The target was the quinol monooxygenase YgiN from Alphaproteobacteria.

Target sequence: MIIVVGSVDGRSESFERLMKVSLEHVHRSRGEEGCIEHVVQVDCEAPLRLRFFERWRDAVALEAHFARPESRAFVQDVAKLCAKPPVMTIYEAEEKAF

Starting nanobody sequence: EVQLVESGGGLVQAGGSLRLSCAASGFTFQISIMGWYRQAPGKQRVVVASILPEGEPDYANSVKGRFTISRDNAKNTVYLQMNSLKPEDTAVYYCARLRTFGEPMVDSWGQGTQVTVSS

Computed backbone of the complex, before any changes:
């Protein structure tokens, strides 16, 4: 399983657009093969910051997601709308049963 | 196992250009965050450029407009095109696989390639 964690700092004048493109991306991503979870949240301690959390079945699923033209367009939109370079971290993880 | 092999370093006069290549193997390159770092004599190793799997780059201020990072996911290769080289760019250049874009957290290093810029 692959986990992706993201952080994007927006600008006050364009934060509404940043939220809109982020929600469209998240909703689209949930329909993709191998997407287990894809969510975006406003950081309550930083109201212009969006936090992304993603779970993907495997690396093949995530590669397919990154290769989509819509995903590339989203990253380019975010780069124009953010106040700082976005932060993204990728983990390889296993779900533990107790 | 992860392997990162740099090439294309050398001696060049100020104002010149070089293109570095890094051949990657042993991991899924297409979802990996890649970068170039450099270490000047007596200095810490610092980020030069990084690139997302989708191709969006980020640059250190000292190289913006002069250096271009790119990747070819079909060939498992990352590149650094270095233009308008200055003596201050003299360093060992390292290819790196990053855990994090936008923060300097390196997962794996190459062996490095020397770039020397003479005045």
């Amino acid at each position: 399983m692959i986990i992706v964690v993201g952080s994007v700092d927006g600008r006050s004048e364009s934060f509404e657009r940043l939220m809109k493109v982020s929600l469209e991306h998240v909703h689209r991503s949930r329909g993709e093969e191998g997407c287990i979870e894809h969510v975006v949240q406003v950081d309550c301690e930083a109201p212009l910051r969006l936090r992304f959390f993603e779970r993907w079945r495997d690396a093949v699923a995530l590669e397919a997601h990154f290769a989509r033209p819509e995903s590339r367009a989203f990253v380019q939109d975010v780069a124009k709308l953010c106040a700082k370079p976005p932060v993204m971290t990728i983990y390889e993880a296993e779900e533990k049963a107790f | 196992e992860v392997q990162l092999v740099e090439s294309g370093g050398g001696l060049v006069q100020a104002g010149g250009s070089l293109r570095l290549s890094c051949a990657a193997s042993g991991f899924t390159f297409q979802i990996s965050i890649m970068g170039w770092y450099r270490q000047a004599p007596g200095k810490q190793r610092v980020v030069v450029a990084s690139i997302l799997p989708e191709g969006e780059p980020d640059y250190a201020n000292s190289v913006k407009g002069r250096f271009t990072i790119s990747r070819d996911n079909a060939k498992n290769t990352v590149y650094l095109q270095m233009n308008s080289l200055k003596p201050e760019d003299t360093a060992v250049y390292y290819c790196a696989r990053l855990r994090t874009f936008g923060e300097p957290m390196v997962d794996s290093w190459g062996q490095g390639t020397q770039v020397t810029v003479s005045s």

Every structure and outcome here was predicted by computer, and none was measured in an experiment.

## Step 1: Phe101→Leu

We began in the nanobody's CDR3 with Phe101→Leu, numbering sequentially along each chain. The edit was predicted to weaken binding relative to the starting design, which remained our reference. Phe101 had rested on the target's Pro86 and shared a backbone hydrogen bond with its Met88. With leucine, no reliable pose emerged, so the ring may have helped seat this loop.

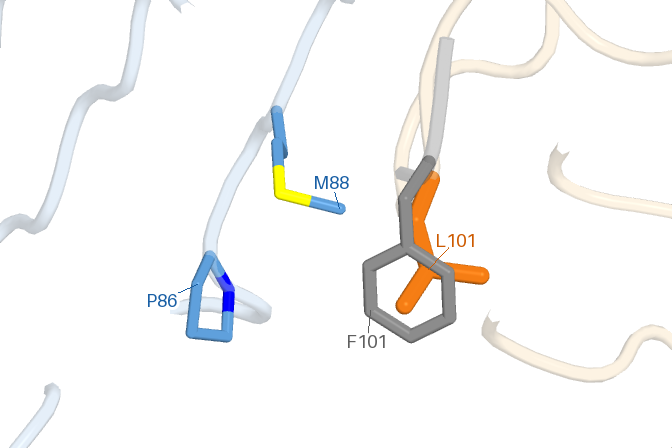
Phe101→Leu, with the old side chain in gray, the new one in orange, and target residues Pro86 and Met88 in blue. Only one of the repeated predictions is pictured each time, with dashes for its possible hydrogen bonds; the text goes by what most predictions agree on, which may be fewer bonds.

## Step 2: Gln30→Gly

In CDR1, Gln30→Gly was predicted to boost binding greatly, and became the reference. Glutamine had leaned on the target's Glu63, whereas glycine only grazed Glu63 and Phe66. The gains appeared over in CDR2: binder Glu54 met target Ser71 and made a backbone hydrogen bond to Arg72, while binder Glu56 reached target Ala79. Perhaps removing the side chain let the nanobody settle more closely.

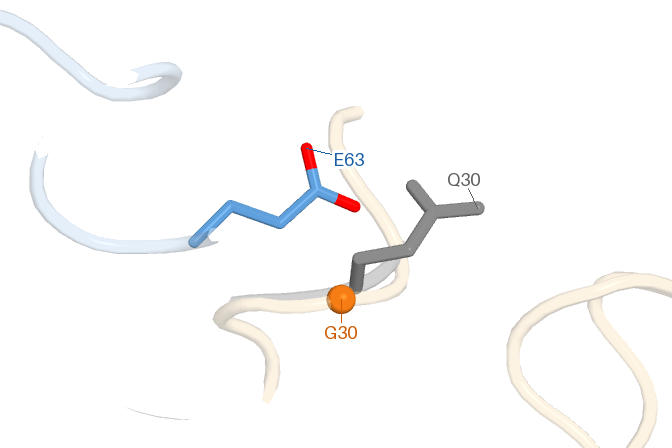
Gln30→Gly beside the target's Glu63.

## Step 3: Phe101→Tyr

Back in CDR3, Phe101→Tyr scored below the new reference. Tyrosine kept both the contact with target Pro86 and the backbone bond to Met88, but the binder's Leu52 lost touch with Met88. Making room for the hydroxyl may have disturbed the neighboring packing.

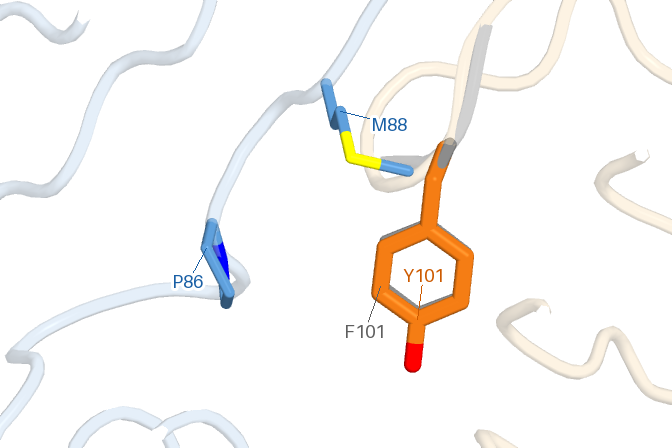
Phe101→Tyr with target residues Pro86 and Met88.

## Step 4: Leu52→Phe

The CDR2 edit Leu52→Phe was predicted to diminish binding sharply. Leucine had made a hydrophobic contact with the target's Met88, and the variant could not be placed with confidence. Since phenylalanine is also hydrophobic, its size or shape was the likelier problem.

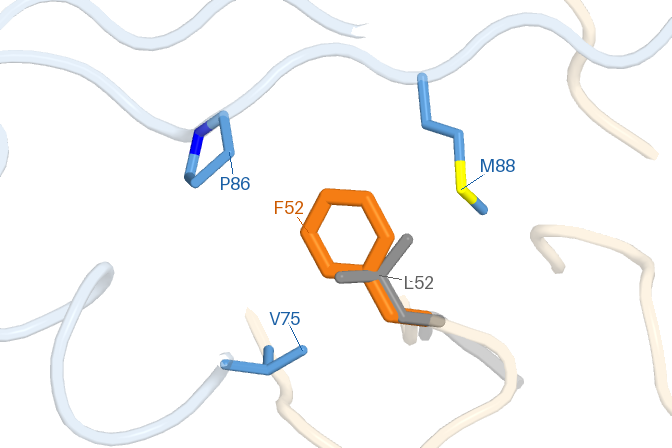
Leu52→Phe among the target's Val75, Pro86 and Met88.

## Step 5: Phe101→Val

With Phe101→Val, the nanobody scored far below the reference, and its pose was uncertain. Short, branched valine probably could not cover target Pro86 as the ring had. Together with leucine and tyrosine, this suggested a preference for an unsubstituted aromatic ring.

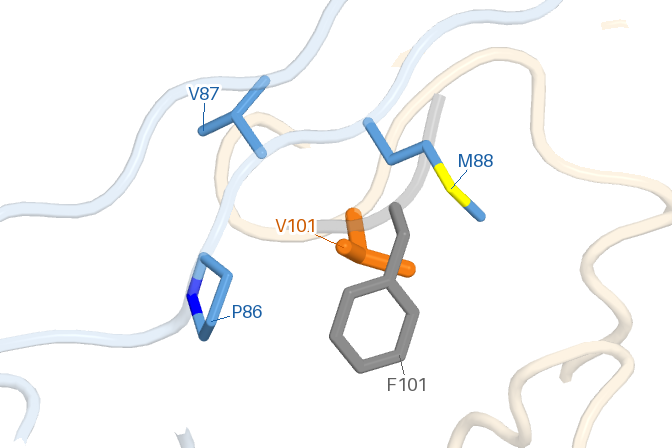
Phe101→Val near target residues Pro86, Val87 and Met88.

## Step 6: Gly30→Ile

Next came Gly30→Ile in CDR1, which was predicted to weaken binding severely. Glycine had just brushed the target's Glu63 and Phe66, and isoleucine gave no dependable complex. As with glutamine, a side chain here may have crowded the target's helix or restricted the loop's backbone.

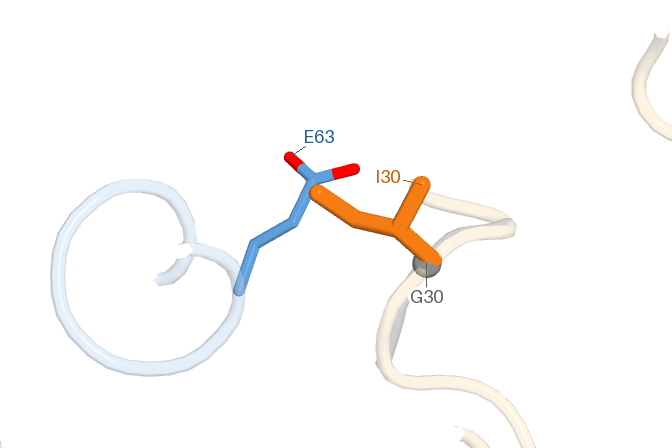
Gly30→Ile laid onto the earlier design's pose, beside target Glu63.

## Step 7: Asp58→Val

Asp58→Val, in CDR2, left predicted binding essentially unchanged, and the reference kept its aspartate. Both side chains lay against the target's Pro85, so that contact apparently did not depend on a negative charge.

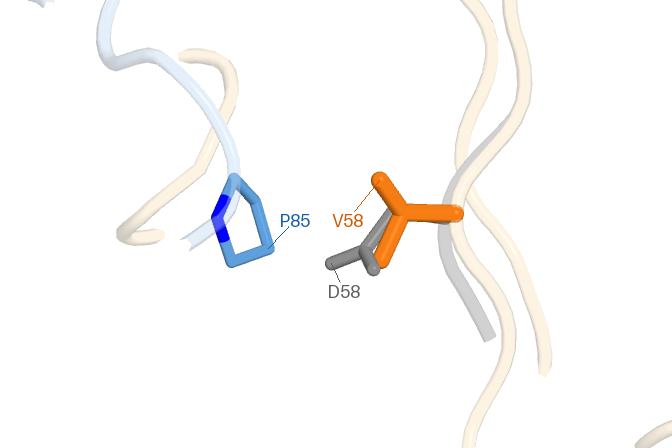
Asp58→Val next to the target's Pro85.

## Step 8: Leu52→Thr

The nanobody carrying Leu52→Thr scored far below the reference. There was no trustworthy pose to inspect, but threonine, being shorter and more polar, plausibly could not replace leucine's hydrophobic contact with target Met88.

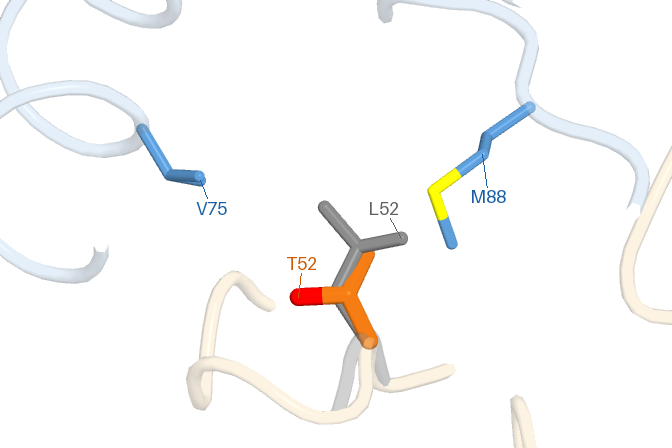
Leu52→Thr overlaid on the earlier design's pose, with target Val75 and Met88.

## Step 9: Thr100→Ser

In CDR3, Thr100→Ser scored about level with the reference and was not carried forward. Threonine had hydrogen-bonded to the target's Thr89, while serine simply touched it. The backbone hydrogen bond between binder Glu54 and target Arg72 also disappeared. The contacts did not explain why these losses cost so little.

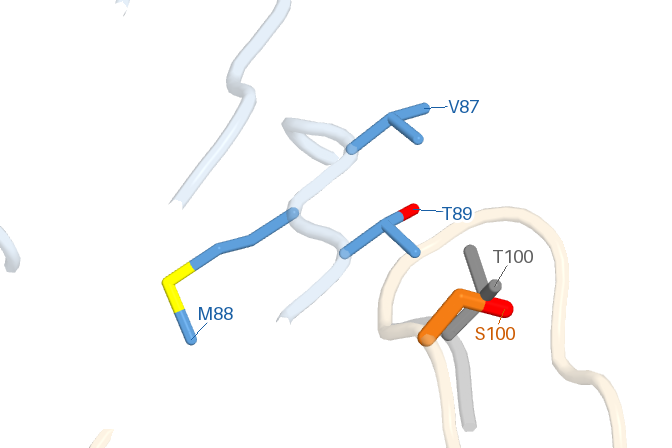
Thr100→Ser alongside target residues Val87, Met88 and Thr89.

## Step 10: Leu52→His

Leu52→His in the binder was predicted to diminish binding greatly, and its placement was unresolved. A polar ring probably made a poor partner for the target's Met88. Seen beside phenylalanine and threonine, it suggested that both the shape and the hydrophobicity of leucine mattered.

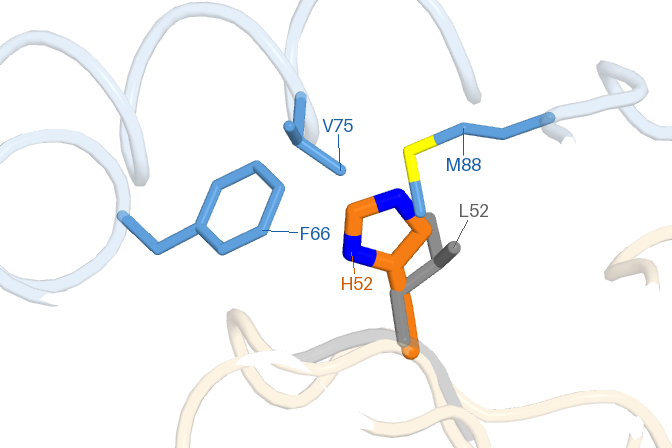
Leu52→His with the target's Phe66, Val75 and Met88.

## Step 11: Pro53→Ser

One residue along CDR2, Pro53→Ser scored far below the reference. Proline had nestled against target Phe66 and Met88, and serine yielded no convincing pose. The edit may have cost both a nonpolar surface and the rigidity that shaped the loop.

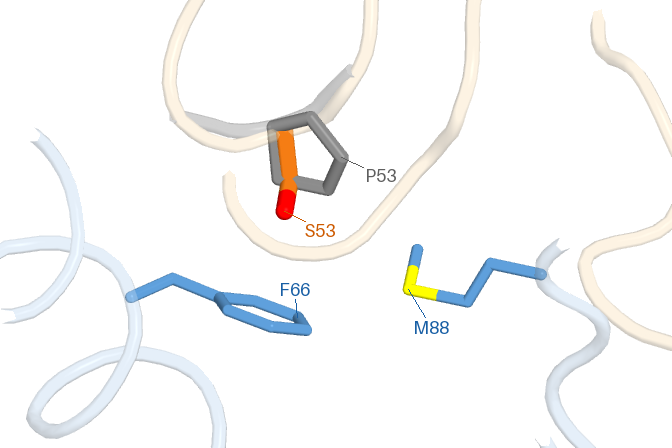
Pro53→Ser placed on the earlier design's pose, near target Phe66 and Met88.

## Step 12: Gly102→Gln

Gly102→Gln, in CDR3, was predicted to weaken binding by a wide margin. Glycine had only skimmed the target's Pro86. Glutamine reached Pro85 and Val87, but binder Phe101 came off target Pro86, and binder Glu103 came off target Val87. The added side chain seemed to gain its contacts at the expense of more useful ones.

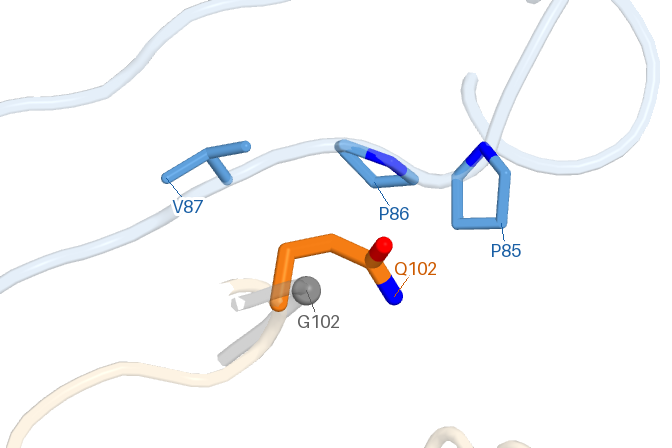
Gly102→Gln with target residues Pro85, Pro86 and Val87.

## Step 13: Arg99→Thr

In the same loop, Arg99→Thr was predicted to strengthen binding, and it joined Gly30 in the reference. Arginine had made only glancing contact with the target's Met88, Thr89 and Ile90. Thr99 formed a backbone-to-backbone hydrogen bond with Ile90, and binder Leu52 picked up target Val75. Threonine favors an extended backbone, which may have helped the loop pair with the target's strand.

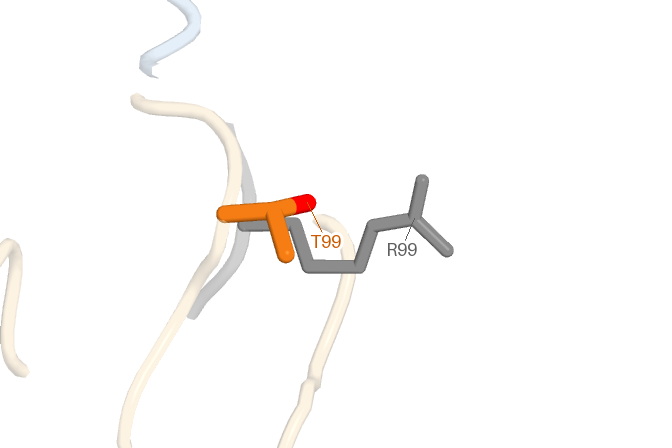
A close-up of the binder's Arg99→Thr, with no target residue near enough to be drawn.

## Step 14: Ile31→Tyr

Over in CDR1, Ile31→Tyr scored far below the updated reference. Isoleucine had fitted against Ala59, Leu62, Glu63 and Phe66 on a target helix. The variant could not be modelled reliably in place, possibly because tyrosine was too bulky for that site.

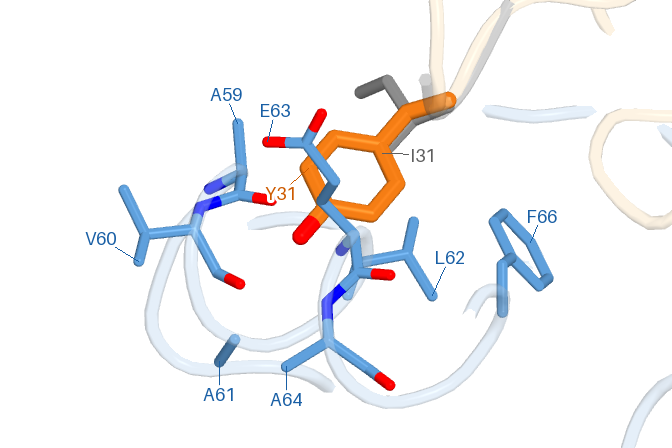
Ile31→Tyr laid onto the earlier design's pose, with target residues including Ala59, Leu62, Glu63 and Phe66.

## Step 15: Pro53→Tyr

The binder edit Pro53→Tyr was predicted to diminish binding steeply. No credible pose remained to show whether tyrosine could take over the contacts with target Phe66 and Met88. With small serine and large tyrosine both faring poorly, proline's compact, constrained ring looked like the important feature.

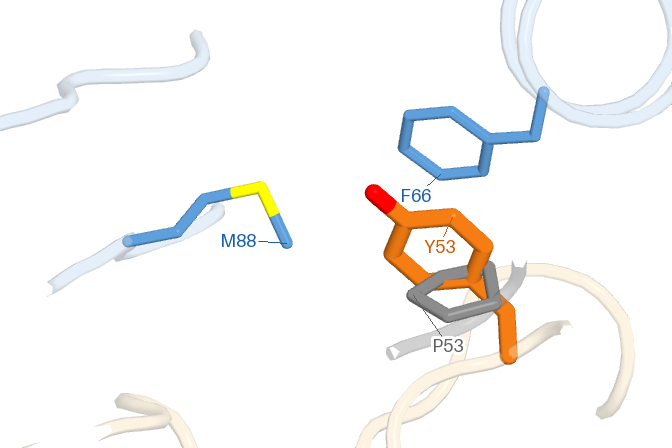
Pro53→Tyr beside the target's Phe66 and Met88.

## Step 16: Glu56→Leu

Glu56→Leu, in CDR2, scored above the reference and was kept. Leucine retained glutamate's contacts with target Val75 and Ala79 and added Pro86, although binder Leu52 let go of Val75. All of those target residues are nonpolar, so leucine probably suited them better than a charged carboxylate had.

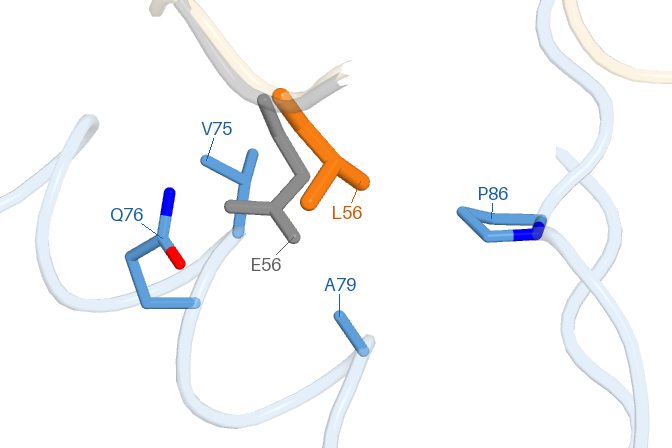
Glu56→Leu among target residues Val75, Gln76, Ala79 and Pro86.

## What the predictions favored

The best design combined Gln30→Gly, Arg99→Thr and Glu56→Leu. It scored far above the start, with a confidently predicted interface.

Final sequence: EVQLVESGGGLVQAGGSLRLSCAASGFTFGISIMGWYRQAPGKQRVVVASILPEGLPDYANSVKGRFTISRDNAKNTVYLQMNSLKPEDTAVYYCARLTTFGEPMVDSWGQGTQVTVSS

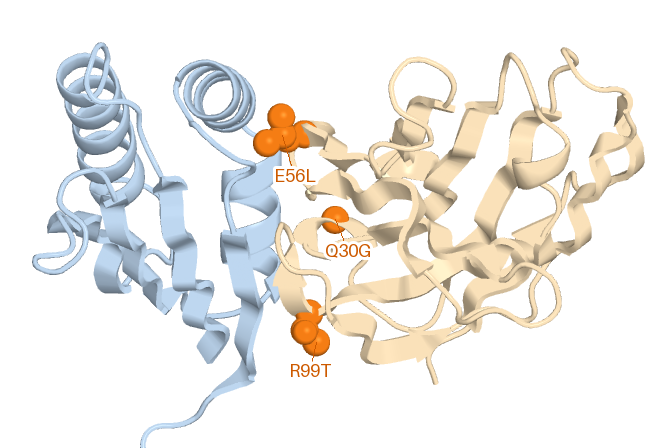
The whole final complex, with the target in pale blue, the binder in pale orange, and side chains that differ from the start as orange spheres.

So what did this target want? The predictions favored closely fitted nonpolar side chains. In CDR1, that meant Ile31 against the target's helix from Ala59 to Phe66, with glycine next door at binder position 30. In CDR2, it meant Leu52 and Pro53 on target Met88, the proline also meeting Phe66, and Leu56 on the target patch of Val75, Ala79 and Pro86. Binder Glu54 lay against target Phe66, Ser71, Arg72 and Val75, though it was never varied.

In CDR3, they favored backbone pairing with the target's strand, binder Thr99 to Ile90 and binder Phe101 to Met88, with the phenyl ring on target Pro86. The binder tolerated valine at position 58 and serine at 100, without gain. The changes to avoid, by these predictions, were adding bulk at binder positions 30, 31 or 102, and trading Leu52, Pro53 or Phe101 for side chains of another shape or polarity.